# Exploring a minibinder's interface with THEM4

The target was a bacterial acyl-coenzyme A thioesterase, THEM4: MEVKMEFVSTGNCFVCGENNPRGLKVKFDVDPEKQAIRAAFTFEAAYQGWDGVVHGGMICTLLDEAMANLVYHLGFNAIAASLEVRFKHPAPILQPLVVSGEITEVHKKLVKAKASLATEDGKVLTTGISTFLKQTPK

The starting design was a 66-residue minibinder: GETTTVTVDADDEESYRRAVRAQHLQGQAGLTVRIEFDLTSPNAPQARQRLREAIADAVLDRDANR

Predicted structure:
Amino acid sequence: MEVKMEFVSTGNCFVCGENNPRGLKVKFDVDPEKQAIRAAFTFEAAYQGWDGVVHGGMICTLLDEAMANLVYHLGFNAIAASLEVRFKHPAPILQPLVVSGEITEVHKKLVKAKASLATEDGKVLTTGISTFLKQTPK
Amino acid sequence: GETTTVTVDADDEESYRRAVRAQHLQGQAGLTVRIEFDLTSPNAPQARQRLREAIADAVLDRDANR
């Protein structure tokens, strides 16, 4: 049995999978023309780290999936080589937030994307950058 | 800010634990975390999914073991 590269798990994905009982169930909206992705999302209290603040790992996971989901839906056939996340402000639980992402660079061997988590009024709380390596067909 | 860099090696279980700790719960201003995935292993494509599962376990507790 050959193991194939998997960039997104649609059914059981922790971030967007509808069948993952522990999952966030984020519903992303992909705009192929702008090469961008967006979702509104509220973290339940179970995902907090300190009082009222979202666990940093949950934010990393969310931004990682936003960029990877976008790369997958645009058809790049690439796997993540790196993820860099900068925390600028605490992200509150139980309040609506917006995750957004976009492709920033496309090269022969790699794709780069960026993402952010912000409040509804546009205050950026966390930013992310990822580099994906394109996989050779066959 | 400070940058913490962790390399996740699909064949090294401790590397996942280091990555979870580096993606720390505190949303402190100025913290930057960089995760690099070692792509030399044939198991590298599964490393992202395994890391996500490790983070979920750390956040949501291992209540299934009780």

The binder's second strand paired with the target strand running from A81 to F87. Its second helix lay across target helix residues G57, M58, T61, D64 and E65, reaching loops that carried F14, R22 and Y47. Its first helix met target G57 and C60.

All structures and outcomes here are predictions, with no binding measurements behind them. Each round made substitutions in the current lead, initially the starting design, and was compared against it.

## Round 1: V59H

Binder V59, at the end of the second helix, rested against target Y47, H55 and M58. Histidine there ranked worse. It kept those neighbors and added a hydrogen bond to the target's A46 backbone, which perhaps failed to repay the cost of burying a polar ring.

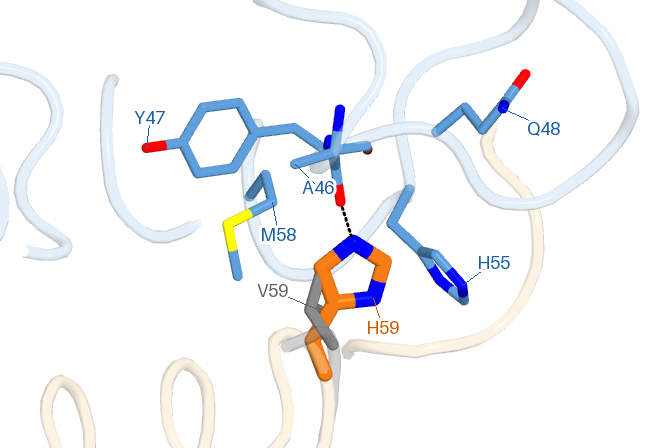
V59H beside target A46, Y47, H55 and M58, with the old side chain gray, the new one orange and target residues blue. In every panel, a dashed line is a polar contact in that particular model; the text follows the consensus of the predictions, so the two can differ.

## Round 2: T32F and P45L

Binder strand residue T32 touched target E84, while P45, in the second helix, had no consistent partner. The pair was predicted to be severely damaging. F32 spread over target E84, V85 and R86, and L45 reached target I79. These added contacts did not explain the drop, and neither substitution was tested alone.

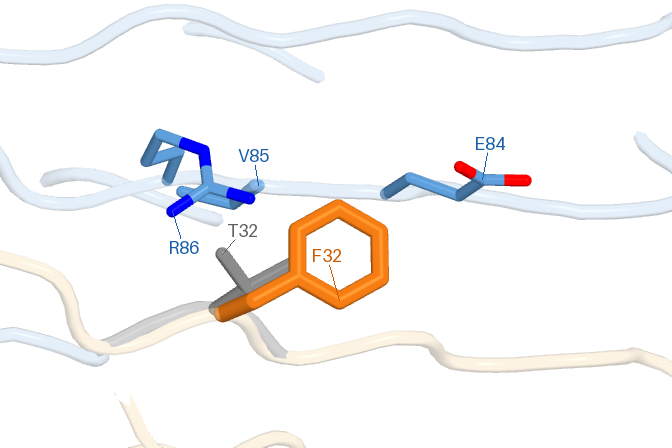
T32F with target E84, V85 and R86.

## Round 3: R34L and I35R

On the binder strand, R34 formed a salt bridge with target E84, and I35 shared a backbone hydrogen bond with target L83. The variant ranked far worse. L34 lost the bridge, while R35 kept the backbone bond and paired with target D64. Losing the original charge pair, or forcing arginine into a hydrophobic position, may have been costly.

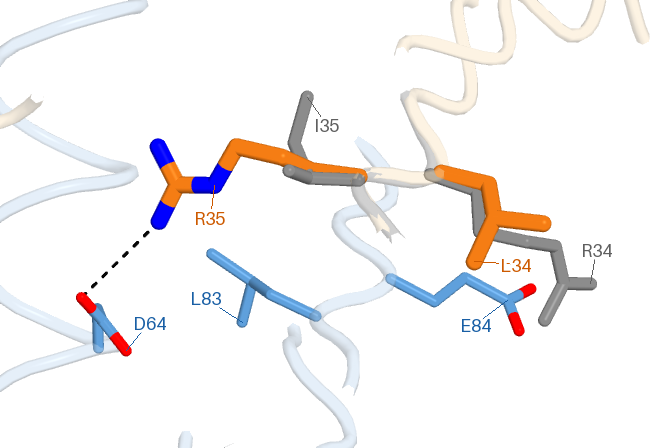
R34L and I35R with target D64, L83 and E84.

## Round 4: V33F

The backbone of binder V33 hydrogen-bonded to that of target V85. Phenylalanine was computed to be unfavorable. That bond survived, but binder Q23 lost its backbone bond to target G57, and contacts shifted along the second helix. The larger ring may have disturbed how the binder sat.

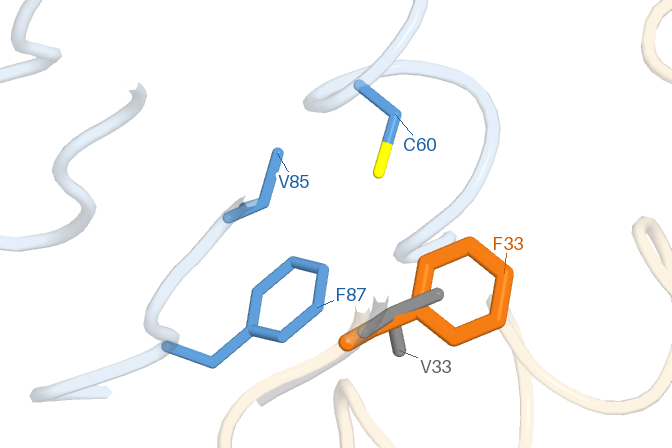
V33F near target C60, V85 and F87.

## Round 5: V33N and P45Y

Binder V33, paired with target V85, changed alongside P45, which lacked a stable contact. Together they were predicted to diminish binding. N33 retained the pairing and Y45 reached target E6, but binder Q23 again lost its bond to target G57. Valine may suit this strand better than asparagine or phenylalanine, although Y45 could share the blame.

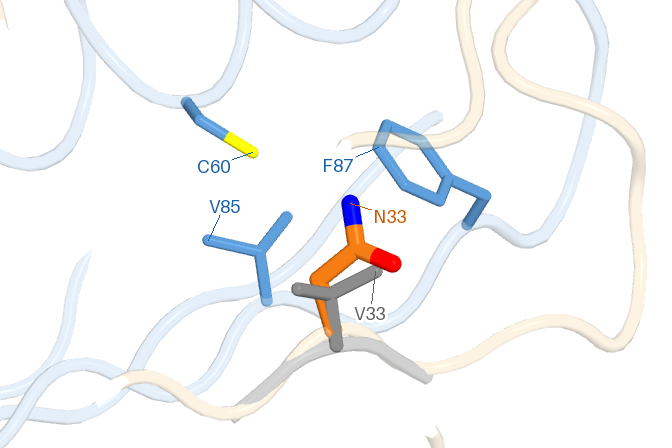
V33N near target C60, V85 and F87.

## Round 6: Q28I and V59N

Binder Q28, in the first helix, only grazed target F87, whereas V59 sat against target Y47, H55 and M58. This combination ranked far worse, with essentially the same contacts. As in round 1, a polar side chain at 59 may have suited that largely hydrophobic patch poorly, though its effect was not isolated.

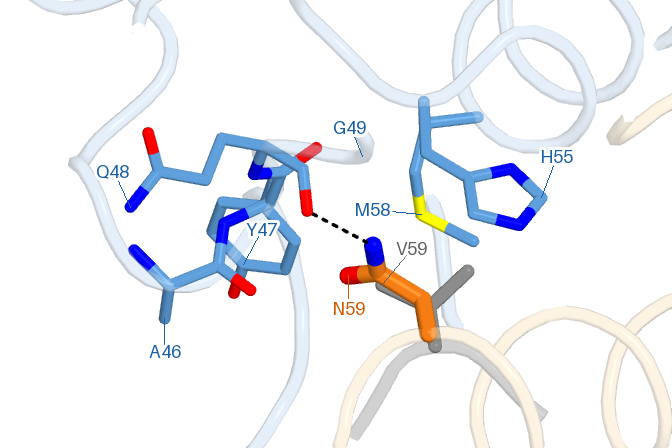
V59N with target Y47, H55 and M58.

## Round 7: E36S and R52K

Binder E36 skimmed target A81 and S82, while R52 touched target T61 and formed salt bridges with D64 and E65. The substitutions were predicted to be tolerated, but were not kept. K52 preserved both bridges and S36 stayed peripheral, probably explaining the similar rank.

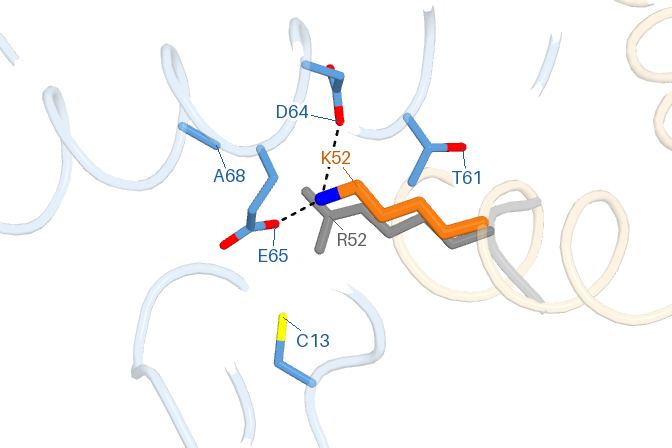
R52K with target T61, D64 and E65.

## Round 8: Q23M and R52H

Binder Q23 touched target C60 and shared a backbone bond with G57, while binder R52 bridged target D64 and E65. The pair was predicted to boost binding greatly, and the variant became the current lead.

M23 nestled against target G57 and C60 without the backbone bond. H52 touched target T61 and hydrogen-bonded to D64, while binder R48 picked up a bridge to target E65. Better hydrophobic packing by methionine is a plausible reason, but either substitution could have contributed.

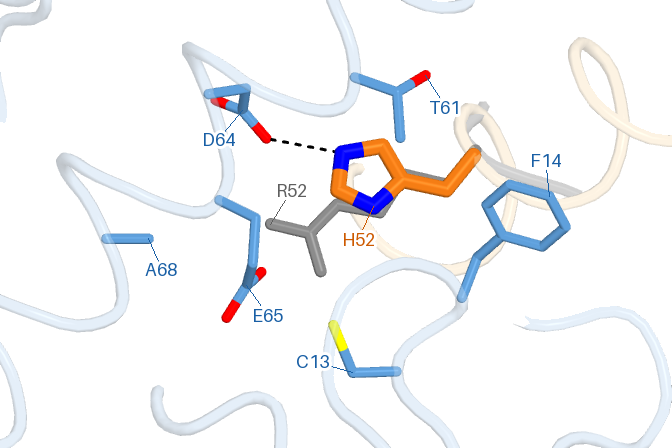
R52H with target T61, D64 and E65.

## Round 9: P45G

In the new lead, binder P45 leaned on target E6 and I79. Glycine ranked about the same and was not adopted. Only a glancing contact with I79 remained, suggesting that packing here contributed little.

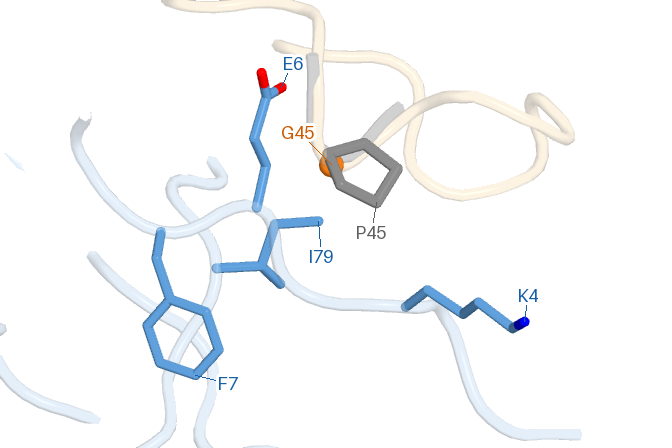
P45G near target E6, F7 and I79.

## Round 10: V33F and L60F

Binder V33 paired with target V85, and binder loop residue L60 touched target R22, A46 and Y47. Introducing both phenylalanines was computed to be unfavorable. F60 added target F14 and F33 kept its pairing, but binder G30 lost its bond to target F87, and binder E53 its bridge to target R22. Given round 4, F33 was the likelier cause.

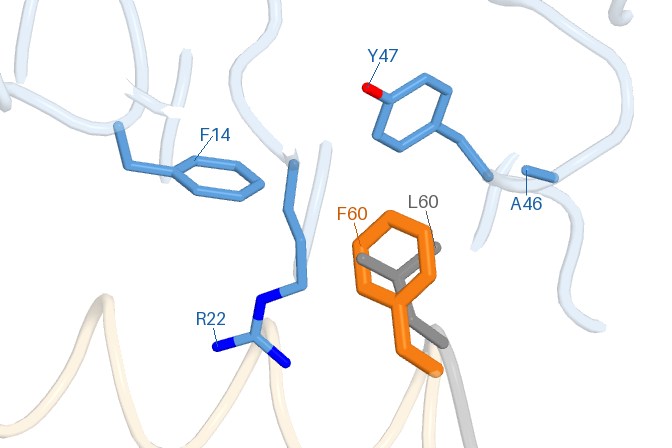
L60F with target F14, R22, A46 and Y47.

## Round 11: T32W and A44W

Binder T32 contacted target E84, and A44 lightly brushed target I79. Two tryptophans were predicted to be tolerated, leaving the lead unchanged. W32 added target R86 and W44 settled against I79. Losses elsewhere, including binder F37's contact with target A80 and binder L39's with I79, may have offset these gains.

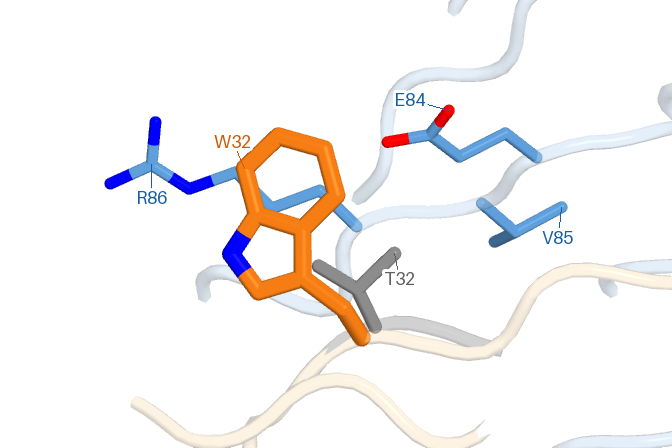
T32W with target E84, V85 and R86.

## Round 12: G30S and E53Q

Binder loop residue G30 shared a backbone bond with target F87. E53, on the binder's second helix, hydrogen-bonded to target N20 and bridged to R22. The variant ranked worse, and all of those bonds disappeared. Removing the negative charge beside R22 may have mattered more, since round 11 had also lost the G30 bond without dropping in rank.

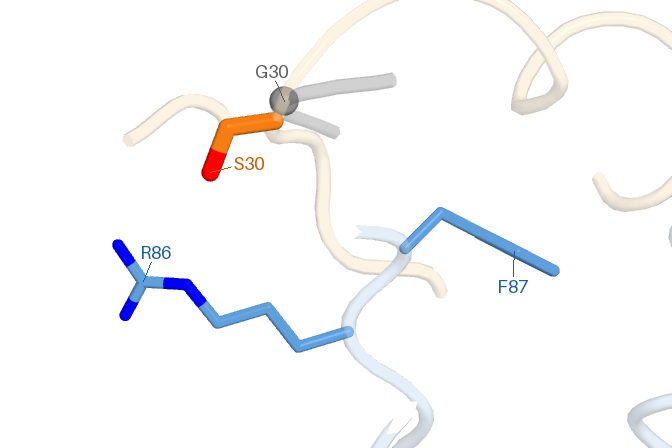
G30S near target R86 and F87.

## Round 13: R48F and H52Y

Binder R48 bridged target D64 and E65 and lay against A68 and A80, while binder H52 engaged target T61 and D64. The aromatic pair ranked level with the current lead and was not retained. F48 kept the packing without the bridges, and Y52 reached target V15 and hydrogen-bonded to E65. These new interactions may have compensated for the lost charge.

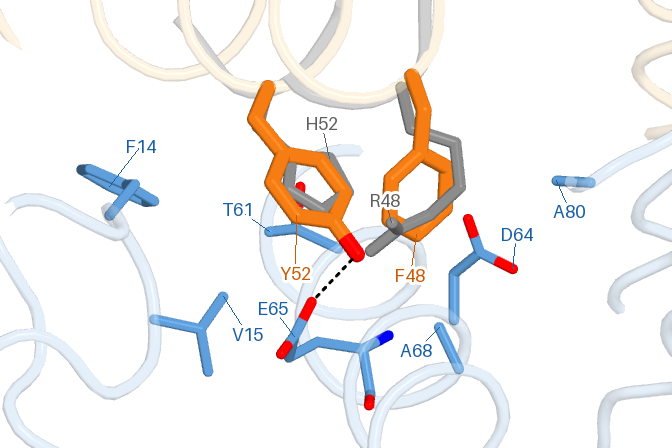
R48F and H52Y with target V15, T61, D64, E65, A68 and A80.

## Round 14: R62T

Binder R62, in the loop after the second helix, had no lasting contact with the target. Threonine was predicted to be advantageous and was carried forward into the lead. T62 had no stable partner either. Elsewhere, binder T32 and V33 gained contacts with target R86 and F87, respectively, and binder G30 lost its backbone bond. The benefit was presumably indirect.

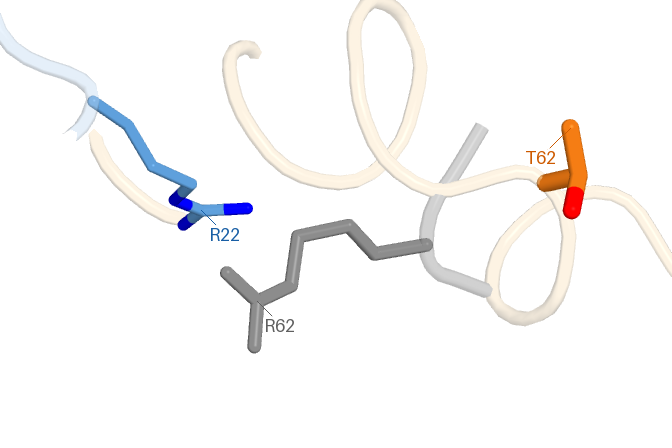
R62T with target R22.

## Round 15: A56D and V59F

Binder A56 touched target F14, and V59 lay against target Y47, H55 and M58. This pair was predicted to diminish binding. Both positions kept their neighbors, and D56 formed a bridge to target R22 while binder E53 lost its own. Placing a charge against F14, or crowding position 59, could account for the decline.

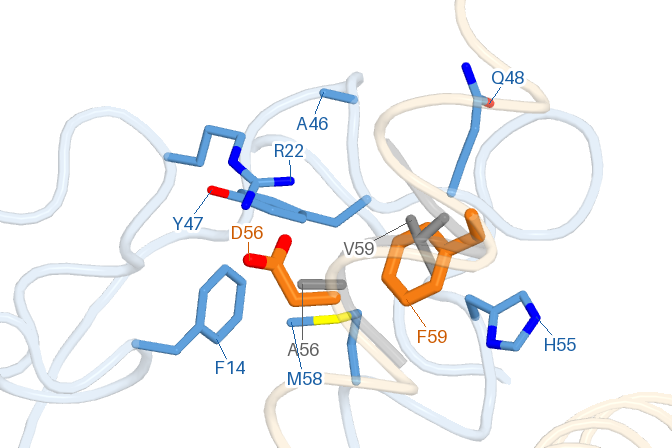
A56D and V59F with target F14, R22, Y47, H55 and M58.

## Round 16: Q28L and I55V

Binder Q28 now rested on target W50, and I55 on target G57 and M58. The variant ranked about the same, so the current lead stayed. Both replacements kept those contacts, suggesting some latitude in side-chain choice.

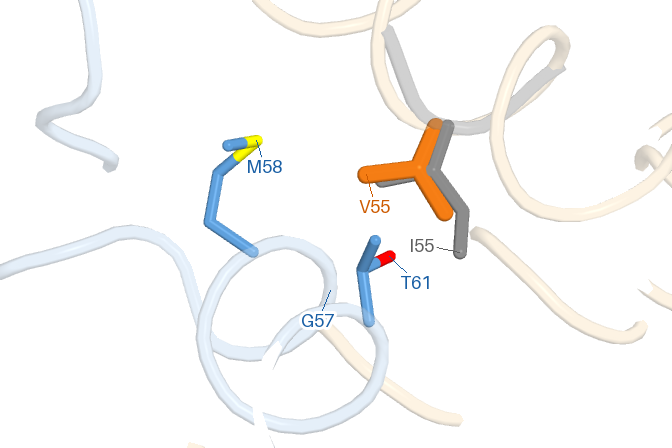
I55V with target G57, M58 and T61.

## The final design

The best design carried Q23M, R52H and R62T, ranked far better than the start, and had a confidently predicted interface.

Its sequence was: GETTTVTVDADDEESYRRAVRAMHLQGQAGLTVRIEFDLTSPNAPQARQRLHEAIADAVLDTDANR

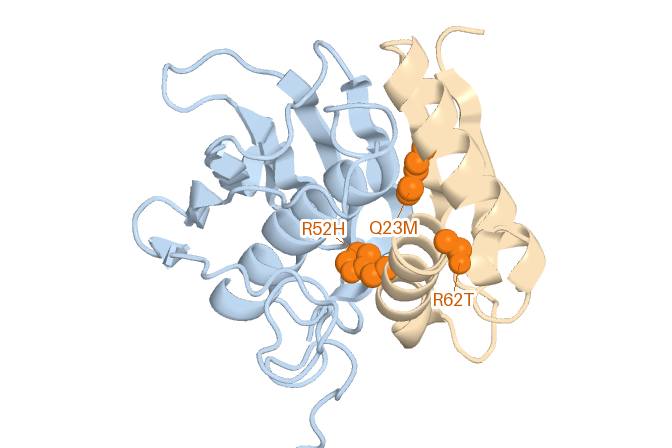
The final complex, with the target pale blue, the binder pale orange and side chains that differ from the start as orange spheres.

## What this target wants from a binder

The predictions favored a binder whose L31, V33, I35 and F37 made backbone bonds with target F87, V85, L83 and A81. Binder R34 supplied a positive charge beside target E84, and L39 a hydrophobic contact with target I79 and L133.

Against the target helix, the favored combination was methionine at binder position 23 with histidine at 52. Binder R48 complemented target D64 and E65, although aromatics at 48 and 52 together were tolerated. Binder E53 and D57 offered acidic partners for target R22, while compact hydrophobic residues at binder positions 55, 56 and 59 covered target M58, F14 and Y47. Off the interface, threonine ranked above arginine at 62.

The predictions argued most directly against phenylalanine at binder position 33 and histidine at 59, and every variant replacing either valine ranked lower. Paired substitutions that removed the charge of binder R34 or E53 also fared poorly. Added contacts alone were an unreliable guide to better predicted binding.